# Nanobody contacts with a Natrialba carboxypeptidase regulatory-like domain

A phenylalanine sat on a strand in the middle of the site, among small polar residues, a proline and a leucine. The target was a carboxypeptidase regulatory-like domain-containing protein from Natrialba, possibly a single domain of it, and the binder was a nanobody. Every structure and binding outcome here is a computed prediction, with no measurement behind it.

Target sequence: MATSRQLTVDLADTEAIIGRPLTIRVRDSSCRPVEGATVRTATGSKTARTNADGYCQLTFHSPGFWQLFVTRDSDERHTYRPTTTLVRAITAGAATQRTRRAIACRV

Starting nanobody: QVQLQESGGGLVQPGGSLRLSCAASGSTYSFYFAGWYRQVPGKERELVATISSDGSALFADSARGRFTISRGNAKNTVYLQMNNLKPEDTAVYYCWSYSESSGWIPTWGQGTQVTVSS

A model of the two together, with the target as the first chain:
Amino acid sequence: MATSRQLTVDLADTEAIIGRPLTIRVRDSSCRPVEGATVRTATGSKTARTNADGYCQLTFHSPGFWQLFVTRDSDERHTYRPTTTLVRAITAGAATQRTRRAIACRV
Amino acid sequence: QVQLQESGGGLVQPGGSLRLSCAASGSTYSFYFAGWYRQVPGKERELVATISSDGSALFADSARGRFTISRGNAKNTVYLQMNNLKPEDTAVYYCWSYSESSGWIPTWGQGTQVTVSS
């Protein structure tokens, strides 16, 4: 029987700077990296897959709130419960002197 | 396979209200995420509201405090209640859903026009 893994997402900053890549890490609730997870916007206009260490990047080109969906297809060993997060894309001027992280895995 | 149909759009004056409905059809309906996006011609679709399978909701800043999202009793319908509508809310509103049975590809409705005009 495949066991269930809850996806989590870590963001170095929940405010993405327009034109600069946002680093995203996908792990499970046991803080293990998840390779091959898809991170995408609702329309799929921005999409990326995580590498072996659970990392990927997305770049935004207009301001606003973007919802990211994190999914991973089931395999023989695991099913994966999805997660979602919000990112605010802002201009570099609006972002000065602040960093807001979203870290699900803390050990 | 899930198919989504929106209803409830129309013409309304500023300050008015509309309730959009999204009905799912198909053999088995279950979603992890569902919700509403909107699109003004020439722009990307933008988030309005999302509801998760556990009932929690997320809203774009433009919708917060004016819109609510809810799930129908049979869990095959999602509603967007829009109050205090403004001309800048004029757009085509799209229902969507995400589920593993759909291969984690979003299912979109055809859209319903909302026009807020004085």

Residues were numbered sequentially along each chain, without an antibody numbering scheme. Initially, binder Phe33, Trp96 and Tyr98 surrounded that phenylalanine, target Phe69, while binder Tyr32 and Trp104 lay against target Pro82. Binder Thr50 and Glu100 hydrogen-bonded to target Gln67 and Ser74, respectively, and binder Asp61 formed a salt bridge with target Arg88. Each step applied replacements to the running best and was compared with it.

## The surface from Gln67 to Pro82

In step 1, Y32W+T50Y+W104Y was predicted to weaken binding greatly. The variant could not be placed reliably on the target. It had altered both rings at target Pro82 and removed the threonine hydroxyl beside target Gln67, so no single cause could be assigned.

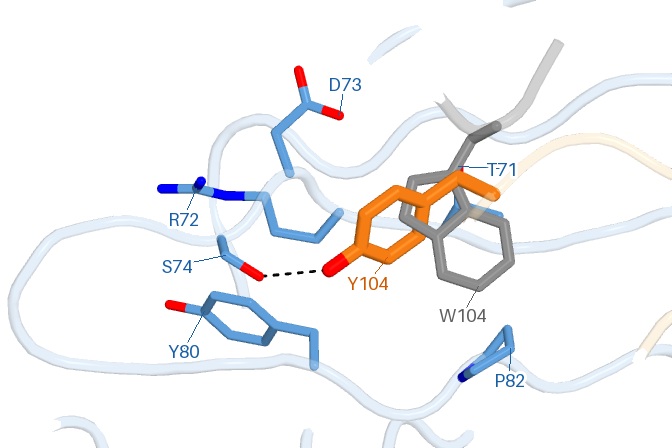
W104Y near target Thr71 and Pro82, with the old side chain gray, the new one orange and target residues blue. Here and below, any dashes link polar atoms that lie close in one sampled model; the text follows the consensus of the predictions, so the two can differ.

Introduced in step 2, Y32F+F33Y+W104Y was a large setback for predicted binding. All three binder positions had touched target Pro82 and remained aromatic, yet the binding geometry became uncertain. Keeping a ring at each was evidently not enough.

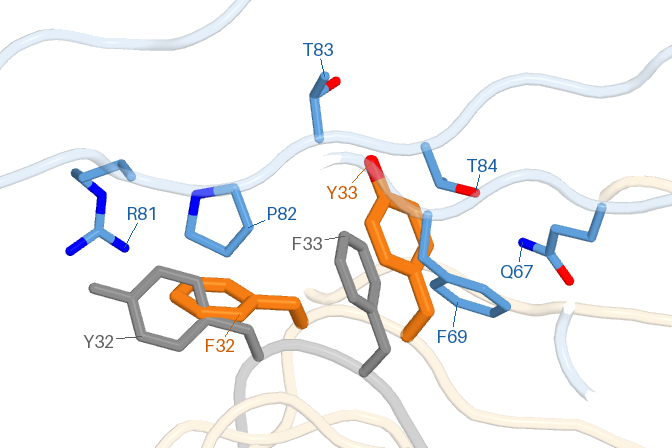
F33Y and Y32F beside target Phe69, Arg81, Pro82 and Thr84.

Bearing Y32R+L58W+Y98H in step 3, the binder was expected to bind far less strongly. No dependable complex emerged. Arginine and histidine brought more polar groups to positions facing target Pro82 and Phe69, and tryptophan might have crowded target Leu86.

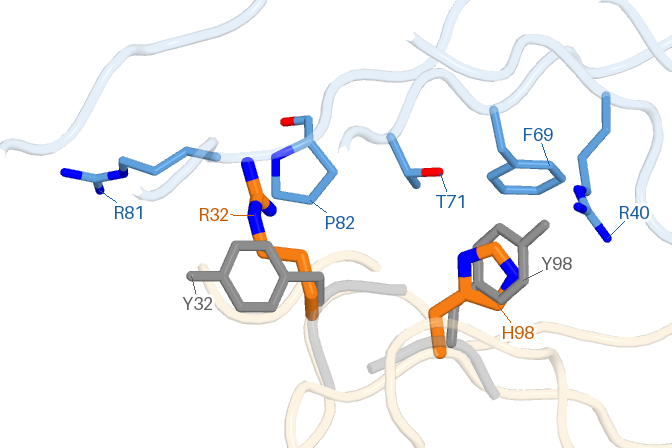
Y98H and Y32R, overlaid on the earlier pose, near target Phe69, Thr71 and Pro82.

The L58F+Y98D variant of step 4 was judged worse in predicted binding. Its position was again unresolved. Binder Leu58 had met target Leu86, and binder Tyr98 had covered target Phe69 and Thr71, a patch where a short, charged aspartate would plausibly fit poorly.

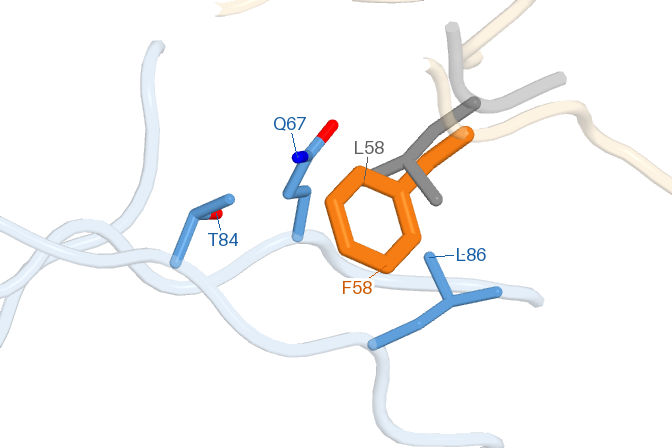
L58F near target Gln67, Thr84 and Leu86.

## CDR3 and the neighboring loops

Step 5, S102R, was a predicted improvement and became the running best. Neither serine nor arginine held a steady contact with the target. Binder Pro106 newly met target Arg40, which suggested an indirect effect on CDR3, although the contacts did not establish one.

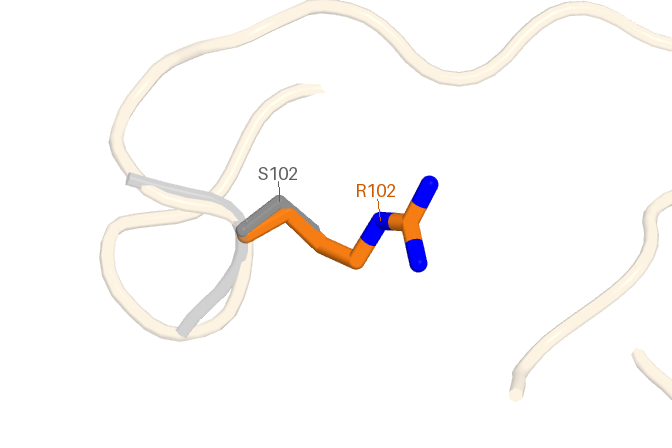
S102R, with no target residue near enough to be drawn.

In step 6, Y32F+L58G sharply weakened predicted binding. No trustworthy arrangement was found. Binder Tyr32, then against target Arg81 and Pro82, had lost its hydroxyl, and glycine removed the side chain that had reached target Leu86.

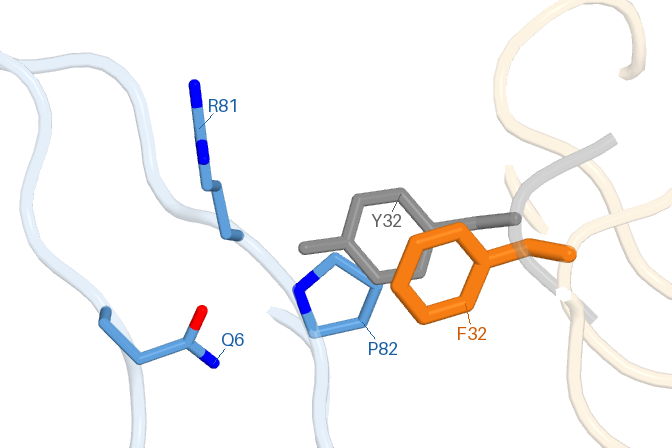
Y32F beside target Gln6, Arg81 and Pro82.

Introduced in step 7, F33Y+A57T+L58M improved predicted binding and was carried forward. Binder Tyr33 kept the contacts with target Phe69, Pro82 and Thr84 and added a hydrogen bond to the backbone of target Thr83. Flexible Met58 of the binder reached beyond target Leu86 to Gln67 and Thr84, while position 57 stayed clear of the target. Either gain could have contributed.

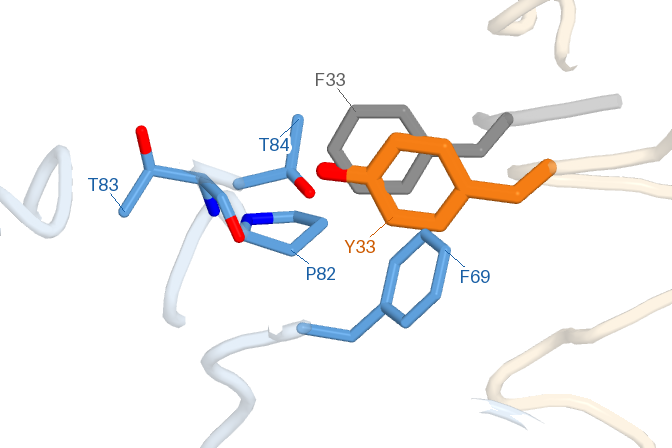
F33Y among target Phe69, Pro82, Thr83 and Thr84.

With Y33F+T50R+E100D in step 8, the binder was expected to bind much less strongly. The model gave no credible placement. All three original side chains had formed hydrogen bonds, with target Thr83, Gln67 and Ser74 respectively, so several polar anchors were disturbed together.

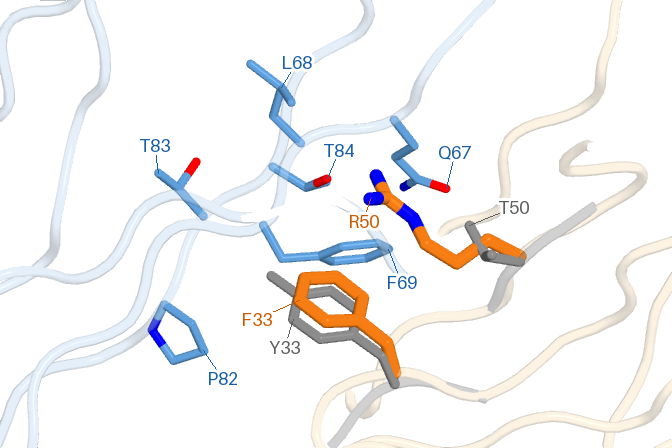
Y33F and T50R, overlaid on the earlier pose, near target Gln67, Phe69 and Thr83.

The S30R+Y33W+Y98I variant of step 9 was judged far worse in predicted binding. Binder Trp33 retained only target Thr84, and Ile98 lost target Phe69 and Thr71; position 30 made no steady contact either way. Binder Trp96 and Pro106 also left target Ala42 and Arg40. The new shapes apparently fitted the central surface poorly despite being hydrophobic.

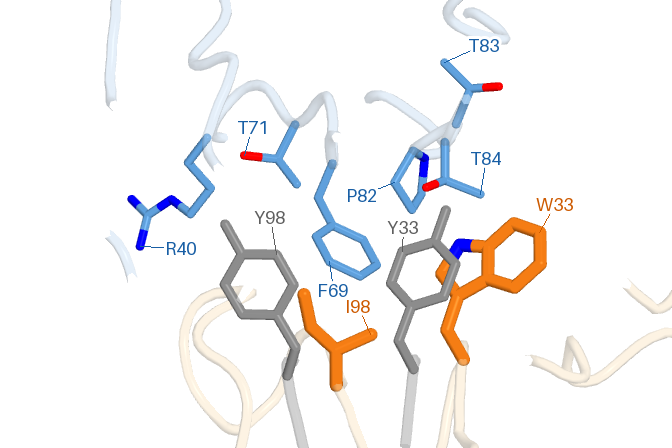
Y33W and Y98I near target Phe69, Thr71, Pro82 and Thr84.

## The surface from Ala42 to Ser74

Step 10, Y32A+F59V+W96E, was a large predicted regression. The complex could not be modelled with confidence. Alanine removed the ring at target Pro82, and glutamate put a charge where tryptophan had met the nonpolar target residues Ala42 and Phe69. Binder Phe59 had only grazed target Phe65.

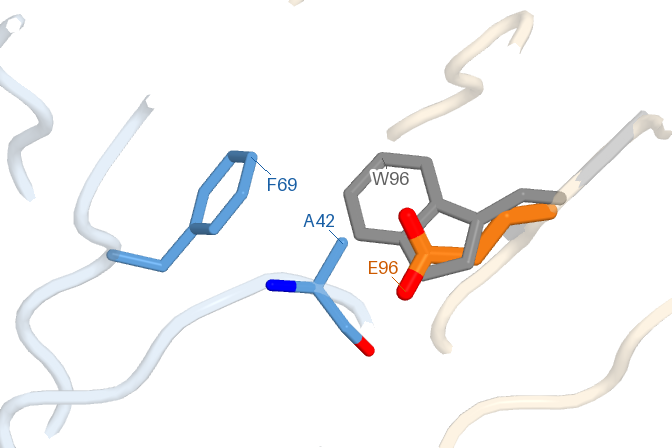
W96E, overlaid on the earlier pose, near target Ala42 and Phe69.

In step 11, Y33F+M58L+Y98R was computed to weaken binding greatly. No reliable geometry resulted. Two replacements restored the starting residues, giving up contacts gained in step 7, and the third placed a positive charge by target Phe69, near target Arg40.

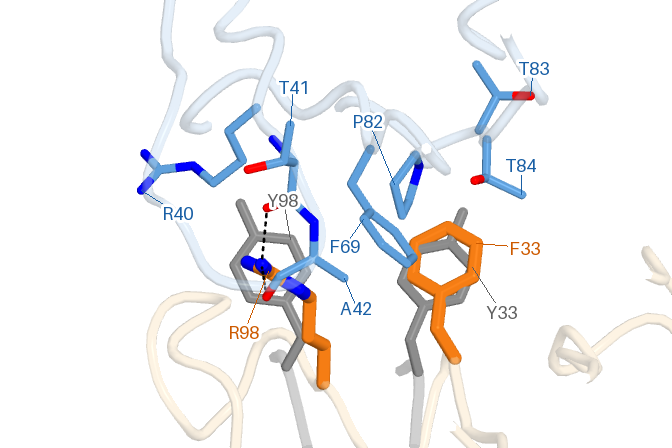
Y98R and Y33F near target Arg40, Phe69 and Thr83.

Introduced in step 12, Y33F+F59Y+E100D was a major setback for predicted binding. Binder Phe33 kept the ring contacts but could not hydrogen-bond to target Thr83. Asp100, a methylene shorter than glutamate, lost the bonds to the side chain and backbone of target Ser74. Binder position 59 remained marginal, brushing target Leu86 in place of Phe65. A new bond from binder Tyr37 to target Gln67 did not compensate.

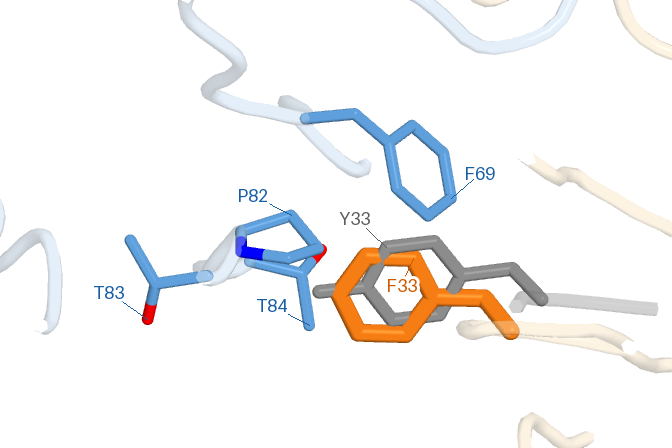
Y33F beside target Phe69, Pro82, Thr83 and Thr84.

Bearing Y32G+W96F+E100R in step 13, the binder was predicted to bind far less strongly. Its placement was uncertain. The replacements removed the ring at target Pro82, shrank the one at target Ala42 and Phe69, and exchanged the acceptor for target Ser74 for a positively charged donor.

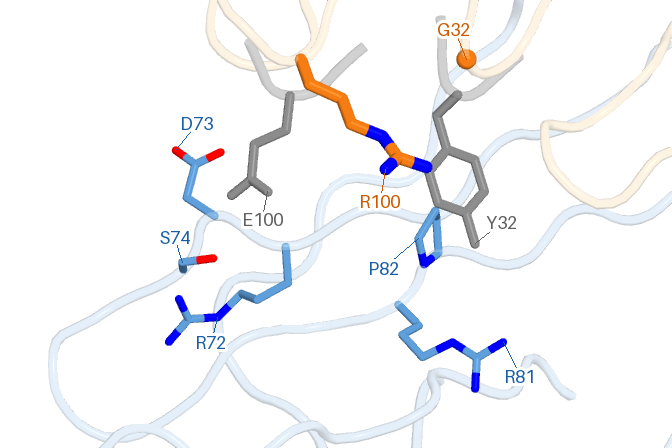
E100R and Y32G, overlaid on the earlier pose, near target Asp73, Ser74 and Pro82.

The W96S+P106M variant of step 14 was judged much worse in predicted binding. Binder Ser96 lost target Ala42 and Phe69, and Met106 took them up instead of target Arg40. Binder Tyr37 bonded to target Gln67, but binder Tyr33 left target Pro82 and Glu100 lost a bond to target Ser74. Filling the vacated space thus did not preserve more distant contacts.

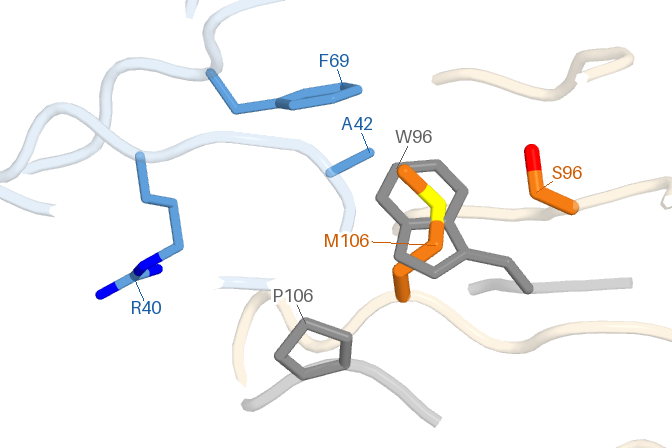
P106M and W96S near target Arg40, Ala42 and Phe69.

Step 15, M58S+W96N+P106D, was a steep predicted regression. Binder Asp106 formed a salt bridge with target Arg40, but Ser58 only skimmed target Phe65 and Leu86, and Asn96 only skimmed target Ala42 and Phe69. The binder shifted, moving its Tyr32 and Tyr33 off target Pro82. The charge pair seemed a poor exchange for the lost nonpolar contact.

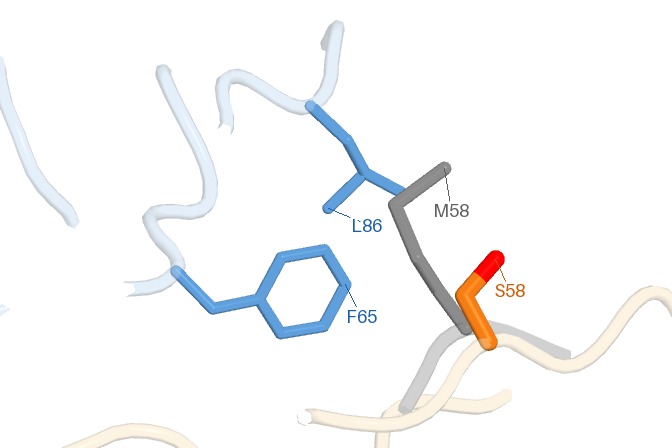
M58S near target Phe65 and Leu86, with the old binder overlaid on the new pose.

## The strand bearing Gln67 and Phe69

In step 16, Y33Q+Y98R greatly weakened predicted binding. The variant had no dependable placement. Both tyrosines flanking target Phe69 had become flexible polar residues, probably a poor match for its ring.

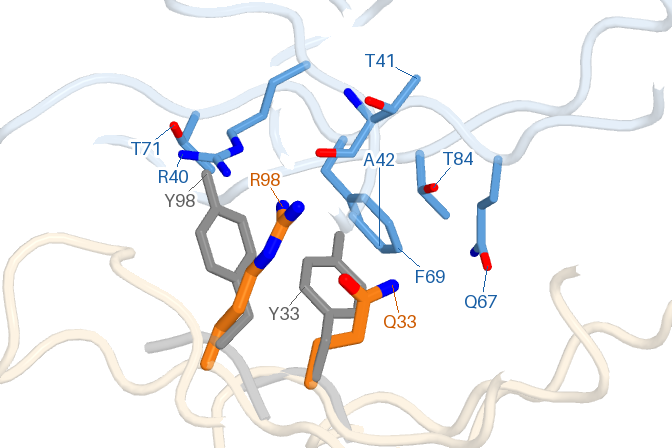
Y98R and Y33Q, overlaid on the earlier pose, near target Arg40, Gln67 and Phe69.

Introduced in step 17, Y33G+F59L+Y98H was a large setback for predicted binding. The geometry was again unresolved. Glycine and histidine reduced the nonpolar surface available to target Phe69, with nothing added to replace it; binder position 59 had been peripheral.

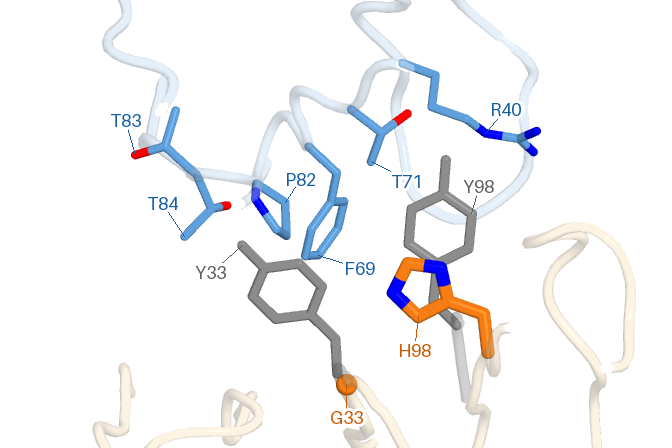
Y33G and Y98H, overlaid on the earlier pose, near target Phe69, Thr71 and Pro82.

Bearing T28I+Y98M in step 18, the binder was expected to bind more strongly, and it became the running best. Binder Met98 kept target Phe69 but gave up Thr71, and position 28 made no steady contact before or after. An unbranched nonpolar chain may have suited the ring better than the charged, polar or branched alternatives, but the contacts did not explain the gain over tyrosine.

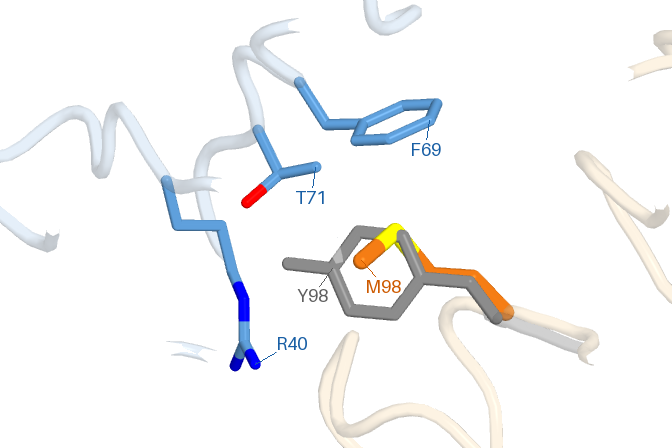
Y98M near target Arg40, Phe69 and Thr71.

The Y33S+T50W+W96V variant of step 19 was judged better in predicted binding and was retained. Binder Ser33 and Val96 no longer held the target, while Trp50 traded threonine's hydrogen bond for contact with both target Gln67 and Phe69. Binder Tyr37 bonded to target Gln67, Tyr32 bonded to the backbone of target Pro82, and Pro106 reached target Ala42; binder Leu47 and Ala60 left target Phe65. The new tryptophan plausibly substituted for the two rings removed, which may in turn have made room for it.

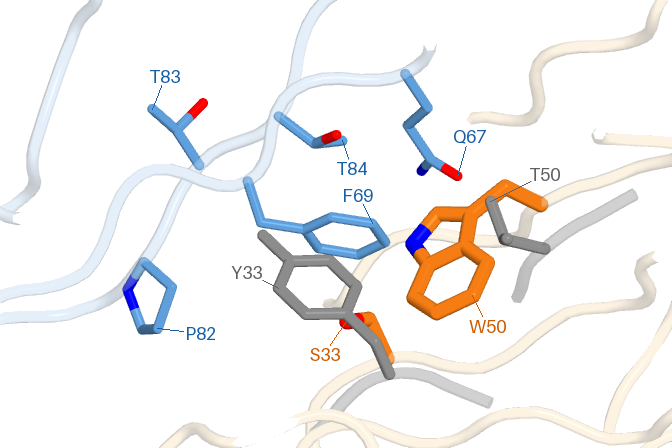
T50W and Y33S near target Gln67, Phe69, Pro82 and Thr84.

## The assembled interface

The best design overall came from step 19 and carried T28I+F33S+T50W+A57T+L58M+W96V+Y98M+S102R relative to the start. Its predicted binding was far better than the starting nanobody's, and its interface was modelled confidently.

Final nanobody: QVQLQESGGGLVQPGGSLRLSCAASGSIYSFYSAGWYRQVPGKERELVAWISSDGSTMFADSARGRFTISRGNAKNTVYLQMNNLKPEDTAVYYCVSMSESRGWIPTWGQGTQVTVSS

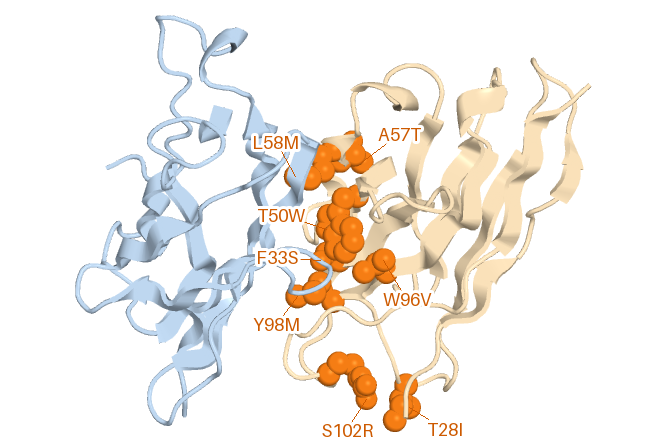
The final complex, with the target pale blue, the binder pale orange and side chains differing from the start as orange spheres.

## What the target wants from a binder

The predictions favored nonpolar cover over target Phe69, finally supplied by binder Trp50 and Met98. Binder positions 33 and 96 could be small when position 50 held tryptophan, whereas variants that shrank them without it fared badly. Methionine at binder position 58 spanned target Gln67, Thr84 and Leu86.

Around this center, the favored design kept binder Tyr32 and Trp104 on target Pro82, Pro106 at target Arg40 and Ala42, and Trp108 at target Ala42 and Thr43. Its polar links ran from binder Tyr37 to target Gln67, binder Glu100 to target Ser74, and binder Asp61 to target Arg88. It also carried binder Arg102, whose predicted benefit appeared indirect.

The predictions disfavored variants with charged residues facing target Phe69, very small residues at binder position 58, or replacements of binder Tyr32, Glu100, Trp104 or Pro106. Because these changes were always tested alongside others, the evidence applied to the combinations more firmly than to any single residue.